# Fitting a minibinder to an HD domain-containing protein

How can a binder cover nonpolar side chains while accommodating the charges beside them? This site on an HD domain-containing protein from Bacillaceae poses that problem: its helices present valine, leucine and aromatic residues among acidic and basic groups, which are costly to strip of water. Every structure and outcome here is a computational prediction, and none comes from an experiment.

Target sequence: MLNAQLMRAISYAAVKHDGQKRKVSKEPYIAHPYRVAMLLKEHDCDQDLVIAGLLHDVVEDTDGTIEEIDVLFGHRVAQIVHTVTEKTKTLAWELRKQQSIDQIRHASLDAKLIVCADKIDNLDSIINNEMIYGDNMWYDFERGKSDQQWYYQKMLESVTEGINKTSYHPLMNQFETIVSQFLDL

Starting minibinder, 88 residues: VDYAKRGRWLFSFMEALARVAPGFSPENRARAEEMLGLARAFREDHGGNKDSVSDDLARTFREFLEGLSADEFFALLREYEKVEREAQ

Modelled complex:
Amino acid sequence: MLNAQLMRAISYAAVKHDGQKRKVSKEPYIAHPYRVAMLLKEHDCDQDLVIAGLLHDVVEDTDGTIEEIDVLFGHRVAQIVHTVTEKTKTLAWELRKQQSIDQIRHASLDAKLIVCADKIDNLDSIINNEMIYGDNMWYDFERGKSDQQWYYQKMLESVTEGINKTSYHPLMNQFETIVSQFLDL
Amino acid sequence: VDYAKRGRWLFSFMEALARVAPGFSPENRARAEEMLGLARAFREDHGGNKDSVSDDLARTFREFLEGLSADEFFALLREYEKVEREAQ
Repeated sequence: MLNAQLMRAISYAAVKHDGQKRKVSKEPYIAHPYRVAMLLKEHDCDQDLVIAGLLHDVVEDTDGTIEEIDVLFGHRVAQIVHTVTEKTKTLAWELRKQQSIDQIRHASLDAKLIVCADKIDNLDSIINNEMIYGDNMWYDFERGKSDQQWYYQKMLESVTEGINKTSYHPLMNQFETIVSQFLDL
Repeated sequence: VDYAKRGRWLFSFMEALARVAPGFSPENRARAEEMLGLARAFREDHGGNKDSVSDDLARTFREFLEGLSADEFFALLREYEKVEREAQ
């Protein structure tokens, strides 16, 4: 049974993302944060981490704020969401992605695990959509497949930097596996 | 976190709470009145450490929320969104 705090986060995320759609499939956007939260919970992440994963796009993609999240869910959740939110929306794509790669390199394990779960879900969607729609799926993206392959490879390197493979968290192993699959497309 | 902005958002939630609490269960109406009273007392304080008191008040608000039903929390959240649109 979900506890009250997680149930409140579910409602909050659903309200904030209401009306938004995922690229390509056009499914309700909220499905993505729900799958991210489920991945984190499946790997025994604590409640604050699961809530942070559920809320990870609220500040980036809605009118939600870090201060609002702090009021509702506390400082730890707010700080994790802050860490995984892109800093500067007006930069060119490459600069924004490099900024995110650099920020995650030295981030907490908590932030790194959310990035893993987020990128696993995104890559699973990309791989499935390429199977269904072929190269036409890339029309919805700012950059094409090879630029995306660069980004995901660099993010994997950032998340795992300085960690021996024998010490990878299971989410890091899963992220590495799906990145390898994406690079072979 | 910007703690001065956190205070602003907290008091937007208090405005929404005042609007929806009459529809809560009798127990949660009473708890809401107590929460509102604490928020009013905090706002009237001129000499306290704002950041420290804001942490205490925010924690108390989160503890208050744990007692709300899912429907009560959704009502509060919906009204909070309305309060924010009115302020802009």

All mutations are in the binder, and each design is built from and compared with the best design so far.

## Design 1: Arg6→Val and Leu65→Trp

Arg6 in helix 1 forms a salt bridge with target Asp70 and touches Val71. Leu65 in helix 3 rests against target Arg8 and hydrogen-bonds to it through the backbone. What happens when both change?

Prediction: A large loss, with no reliable bound structure. Removing the salt bridge or crowding the interface with tryptophan could be responsible.

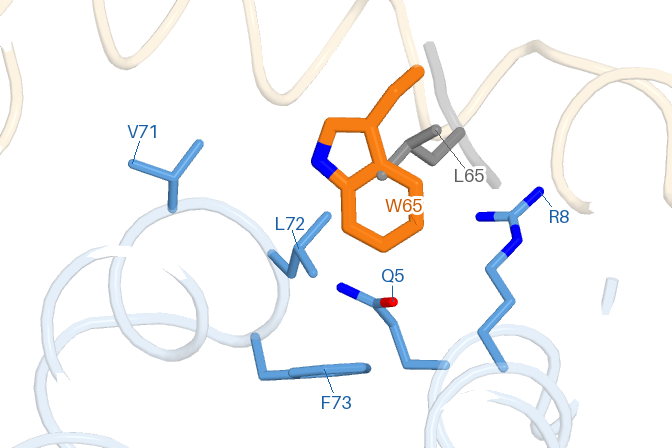
Leu65→Trp near target Arg8 and Leu72, with the old side chain gray, the new one orange and target residues blue. The close-ups each come from a single predicted structure, whose polar contacts are dashed; a bond that most other predictions lack is treated as absent in the text.

## Design 2: Phe73→Leu and Tyr80→Phe

In binder helix 4, Phe73 contacts target Arg8 and Ser11, while Tyr80 touches and hydrogen-bonds to target Glu68. How does this pair fare?

Prediction: The effect is strongly negative, and the binder's placement becomes uncertain. An aromatic ring and a hydroxyl disappear together, so this design alone cannot show which matters.

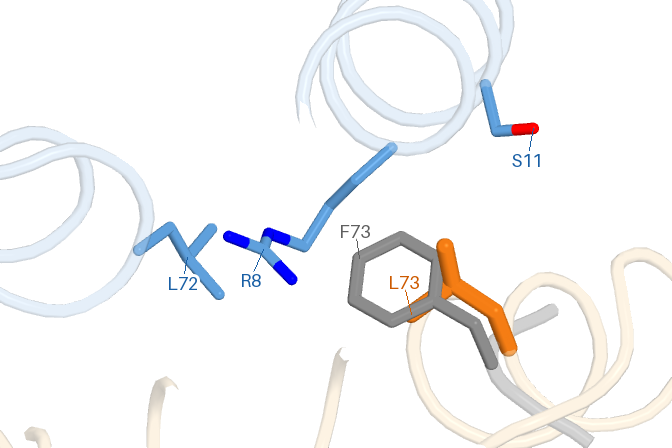
Phe73→Leu beside target Arg8, Ser11 and Leu72.

## Design 3: Lys5→Glu

Lys5 in helix 1 lies against target Glu67. What does reversing its charge do?

Prediction: A large loss follows, with no dependable pose. The new carboxylate is probably repelled by target Glu67. The starting design remains the best so far.

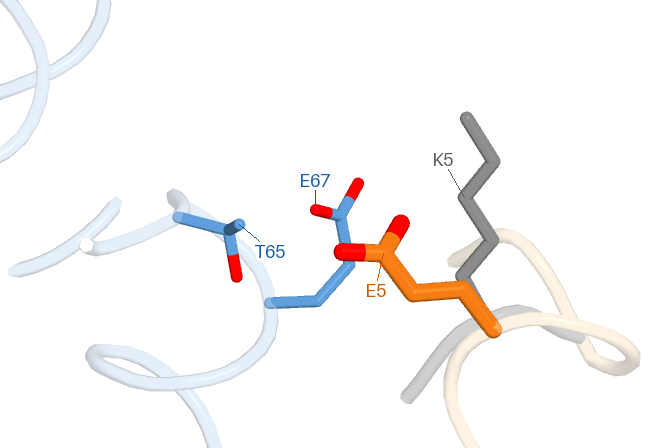
Lys5→Glu, overlaid on the earlier pose, near target Thr65 and Glu67.

## Design 4: Ser52→Val and Glu66→Asp

Ser52 sits in a loop without steady target contact, and Glu66 in helix 3 only grazes target Ala4 and Arg8. What comes of a nonpolar loop residue and a shorter acid?

Prediction: A large gain, and both mutations are carried forward. Asp66 forms a salt bridge with target Arg8, while binder Leu65 loses its backbone hydrogen bond to that residue. The shorter acid may position its charge better, although Val52, still without steady contact, could contribute indirectly.

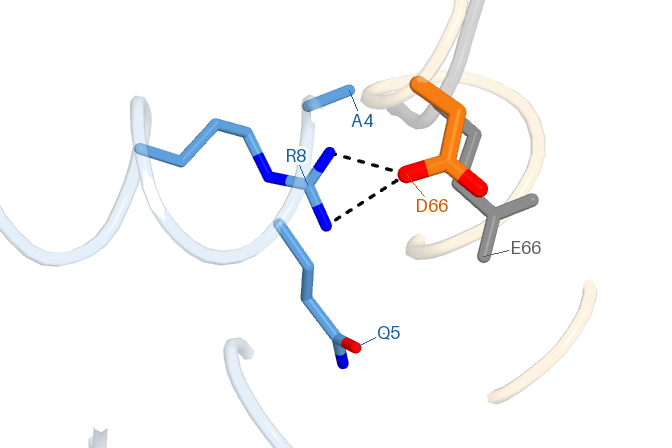
Glu66→Asp with target Ala4, Gln5 and Arg8.

## Design 5: Leu10→Val and Phe61→Ile

Leu10 in helix 1 and Phe61 in helix 3 both press against target Val71. How do smaller, beta-branched side chains compare?

Prediction: The effect is strongly negative, leaving no trustworthy complex. The replacements may cover target Val71 poorly, and branching near the backbone may destabilize the binder's helices.

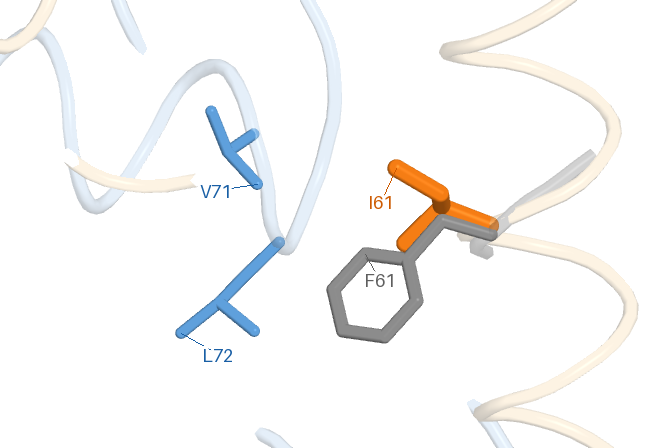
Phe61→Ile, overlaid on the earlier pose, beside target Val71 and Leu72.

## Design 6: Leu77→Ala and Glu81→Phe

In helix 4, Leu77 contacts target Tyr12 and Val15. Glu81 touches target Val15 and pairs with Lys16, but lies near the target's acidic Asp63 and Glu68. What follows from shrinking one and making the other aromatic?

Prediction: A large loss, with no well-defined binding mode. Possible causes include losing leucine's packing, losing the salt bridge or placing a ring among charges.

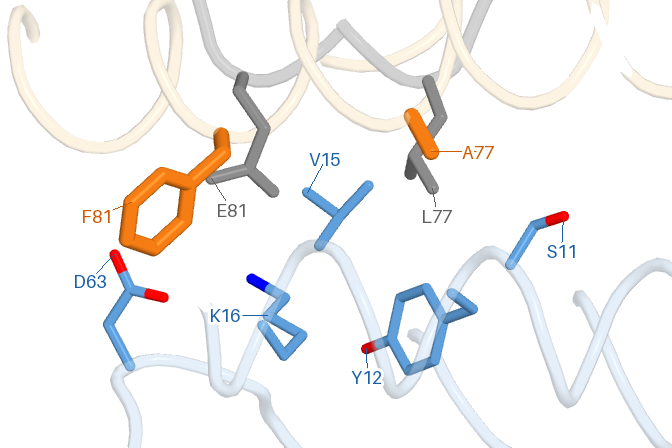
Leu77→Ala and Glu81→Phe near target Tyr12, Val15 and Lys16.

## Design 7: Tyr80→Asn and Glu81→Asp

Tyr80 hydrogen-bonds to target Glu68, and Glu81 reaches target Val15 and Lys16. What if both helix 4 residues become shorter but stay polar?

Prediction: Essentially no change, and the pair is not kept. The new residues only brush those partners, and binder Leu77 loses target Val15. New contacts may compensate: binder Asp2 meets target Glu67, and binder Phe13 meets target Glu68.

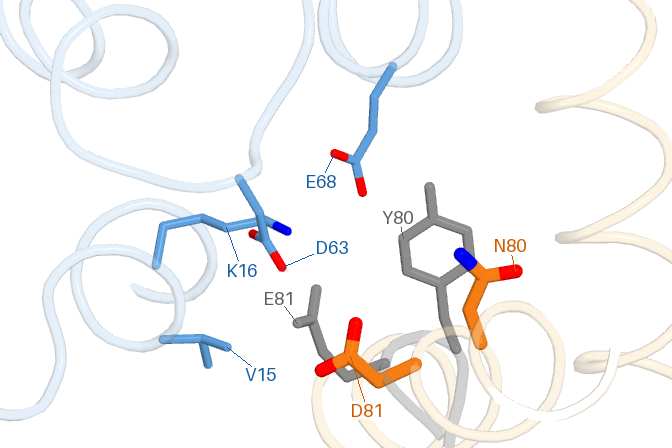
Tyr80→Asn and Glu81→Asp with target Val15, Lys16 and Glu68.

## Design 8: Arg62→Ala and Asp66→Pro

In helix 3, Arg62 hydrogen-bonds to the backbone of target Asp70 and Val71 and lies along target Val71, Leu72 and Phe73. Asp66 pairs with target Arg8. What is the effect of replacing both?

Prediction: Strongly negative, with no reliable pose. The pair removes the groups that make those polar bonds, and proline, lacking a backbone amide hydrogen, may also distort the helix.

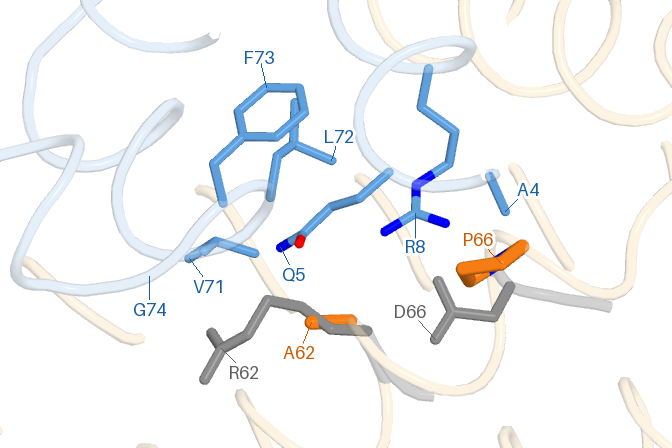
Arg62→Ala and Asp66→Pro, overlaid on the earlier pose, near target Arg8, Val71 and Leu72.

## Design 9: Leu10→Phe

Leu10 in helix 1 contacts target Val71. How does a larger, aromatic side chain fare?

Prediction: A gain, and Phe10 is carried forward. It keeps the contact with target Val71, which binder Phe13 now also touches, while binder Arg6 reaches target Glu67. The ring probably fills the space around the valine more completely, shielding nonpolar surface from water.

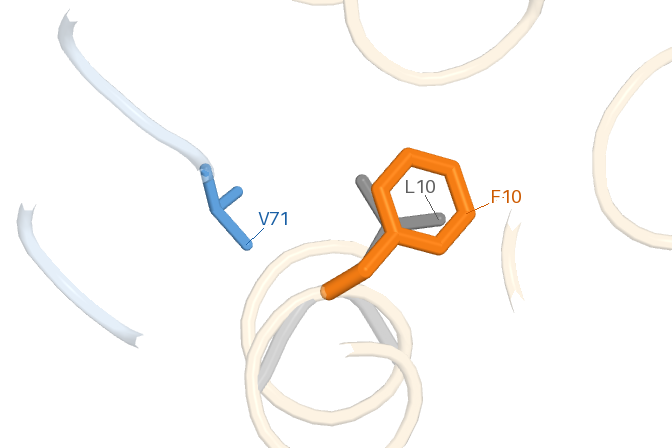
Leu10→Phe beside target Val71.

## Design 10: Phe13→Leu

Phe13 in helix 1 now rests on target Val71 and Leu72. What happens without its ring?

Prediction: The effect is about neutral, so Phe13 stays. Leu13 touches only target Leu72, which may be the contact that matters here. Binder Arg62 gains contact with target Gly74, while binder Asp55 loses a hydrogen bond to target His75. Binder Glu81 loses both its salt bridge to target Lys16 and its unfavorable closeness to Asp63.

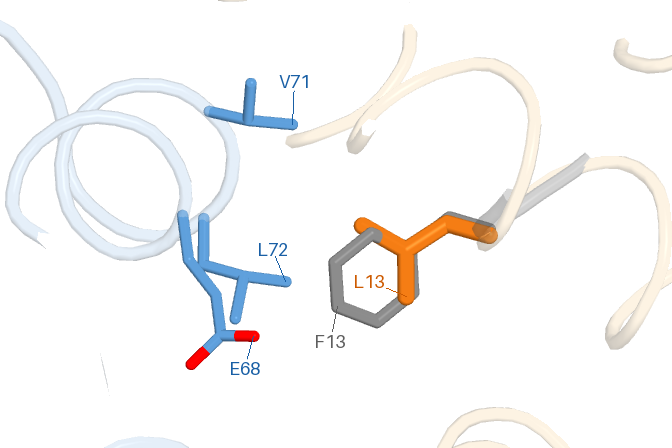
Phe13→Leu with target Glu68, Val71 and Leu72.

## Design 11: Trp9→Val and Glu84→Lys

Trp9 in helix 1 hydrogen-bonds to target Thr65 and lies across Thr65, Glu67 and Glu68. Glu84 in helix 4 has no lasting target contact. What do a smaller side chain and a reversed charge bring?

Prediction: The effect is positive, and both mutations are kept. Val9 contacts target Glu67, Glu68 and Val71. Lys84 forms salt bridges with target Asp63 and Glu68 and hydrogen-bonds to the Asp63 backbone, which may outweigh its closeness to target Lys16. Binder Val1 and Asp2 settle against target Asp70 and Glu67, respectively, as binder Tyr3 loses contacts. Neither mutation can be credited alone.

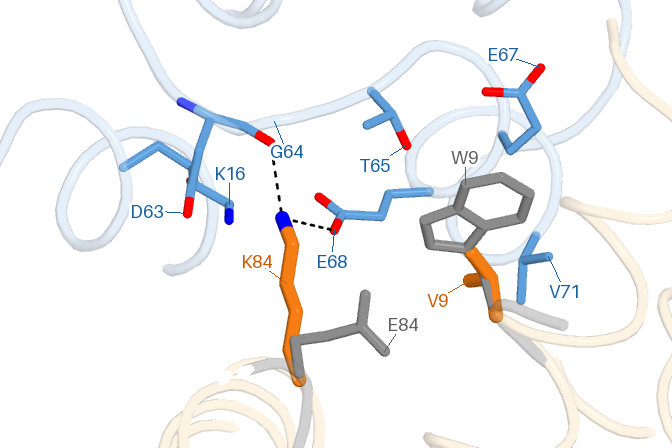
Trp9→Val and Glu84→Lys among target Lys16, Asp63, Glu67, Glu68 and Val71.

## Design 12: Phe13→Leu

With Val9 and Lys84 in place, binder Phe13 contacts only target Leu72. How does leucine compare in this setting?

Prediction: Neither gain nor loss, and the mutation is dropped. Leu13 keeps the same contact, suggesting that it needs no aromatic ring.

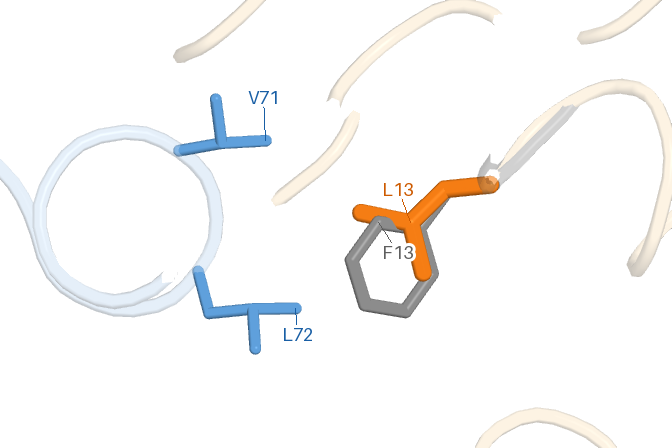
Phe13→Leu beside target Val71 and Leu72.

## Design 13: Gly23→Arg and Tyr80→Phe

Gly23 in helix 1 makes no steady target contact, while Tyr80 hydrogen-bonds to target Glu68. What results from adding a charge and removing a hydroxyl?

Prediction: Little changes, and neither is adopted. Arg23 finds no steady partner, and Phe80 still lies against target Glu68 without the hydrogen bond. That bond appears dispensable here.

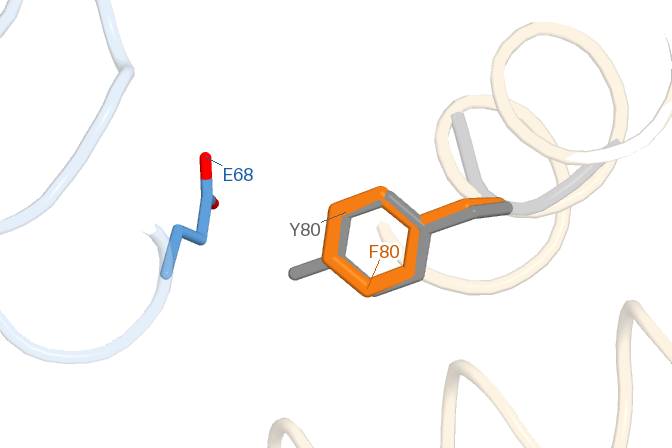
Tyr80→Phe next to target Glu68.

## Design 14: Arg6→Gln and Phe73→Tyr

Arg6 forms a salt bridge with target Asp70 and also touches Glu67 and Val71. Binder Phe73 contacts target Arg8, Ser11 and Leu72. How do an amide and a phenol fare?

Prediction: The effect is roughly neutral, and the best design so far stands. Gln6 hydrogen-bonds to target Asp70, and Tyr73 keeps target Arg8 and Ser11 but loses Leu72. A hydrogen-bond donor and an aromatic ring may preserve enough of the original chemistry.

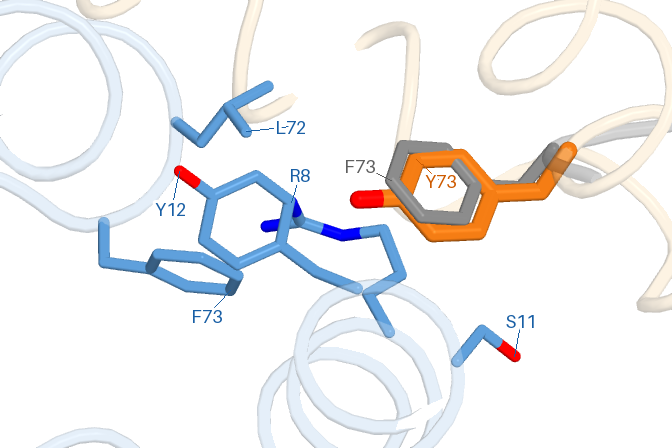
Binder Phe73→Tyr near target Arg8, Ser11 and Leu72.

## Design 15: Arg62→Ala and Phe73→Trp

Arg62 hydrogen-bonds to the target backbone at Asp70 and Val71 and runs along Val71 through Gly74. Binder Phe73 meets target Arg8, Ser11 and Leu72. What if one shrinks while the other grows?

Prediction: No appreciable change, and neither is retained. Ala62 hardly reaches the target, while Trp73 contacts target Arg8 and Leu72 and hydrogen-bonds to the Arg8 backbone. Either binder Arg62 matters less than its contacts suggest, or tryptophan offsets its removal.

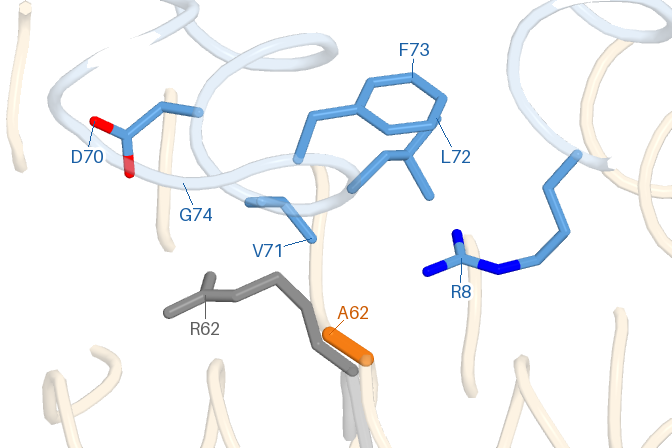
Arg62→Ala with target Asp70, Val71, Leu72 and Gly74.

## Design 16: Phe13→Ile

Phe13 in helix 1 touches target Leu72. What does a beta-branched replacement do?

Prediction: The effect is about neutral, so Phe13 remains. Ile13 preserves the contact, consistent with a position that accepts several nonpolar shapes.

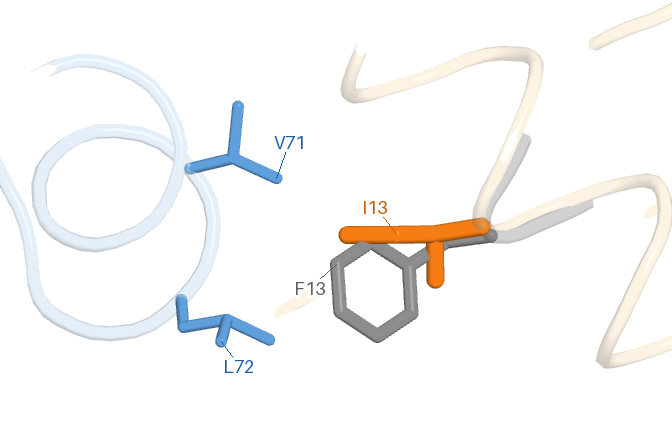
Phe13→Ile beside target Val71 and Leu72.

## The resulting binder

Design 11 is the best overall, with a large predicted gain over the start and a confidently modelled interface. It carries Trp9→Val, Leu10→Phe, Ser52→Val, Glu66→Asp and Glu84→Lys.

Final sequence: VDYAKRGRVFFSFMEALARVAPGFSPENRARAEEMLGLARAFREDHGGNKDVVSDDLARTFREFLDGLSADEFFALLREYEKVKREAQ

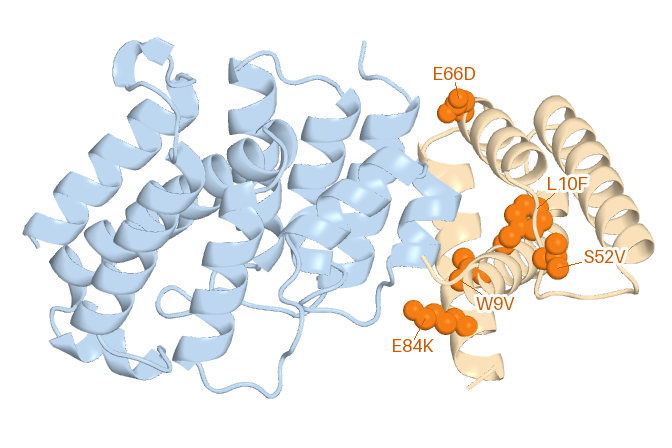
The whole final complex, with the target pale blue, the binder pale orange and side chains that differ from the start as orange spheres.

## What this target wants from a binder

The predictions favor nonpolar cover over target Val71 and Leu72, supplied by binder Val9, Phe10, Phe13 and Phe61. Phenylalanine is preferred to leucine at position 10, whereas position 13 also accepts leucine or isoleucine. On binder helix 4, the favored designs keep an aromatic residue at 73 against target Arg8, and Leu77 near target Tyr12 and Val15.

Around this core, they favor complementary charges: binder Lys5 by target Glu67, binder Asp66 by target Arg8, and binder Lys84 by target Asp63 and Glu68, although the last two arrived with companion mutations. Binder position 6 appears to suit a hydrogen-bond donor for target Asp70, while positions 80 and 81 tolerate shorter polar residues.

The clearest thing to avoid is an acid at binder position 5. Paired mutations also caution, less specifically, against shrinking binder residues 10, 61, 73 or 77, and against Val6, Trp65, Pro66 or Phe81.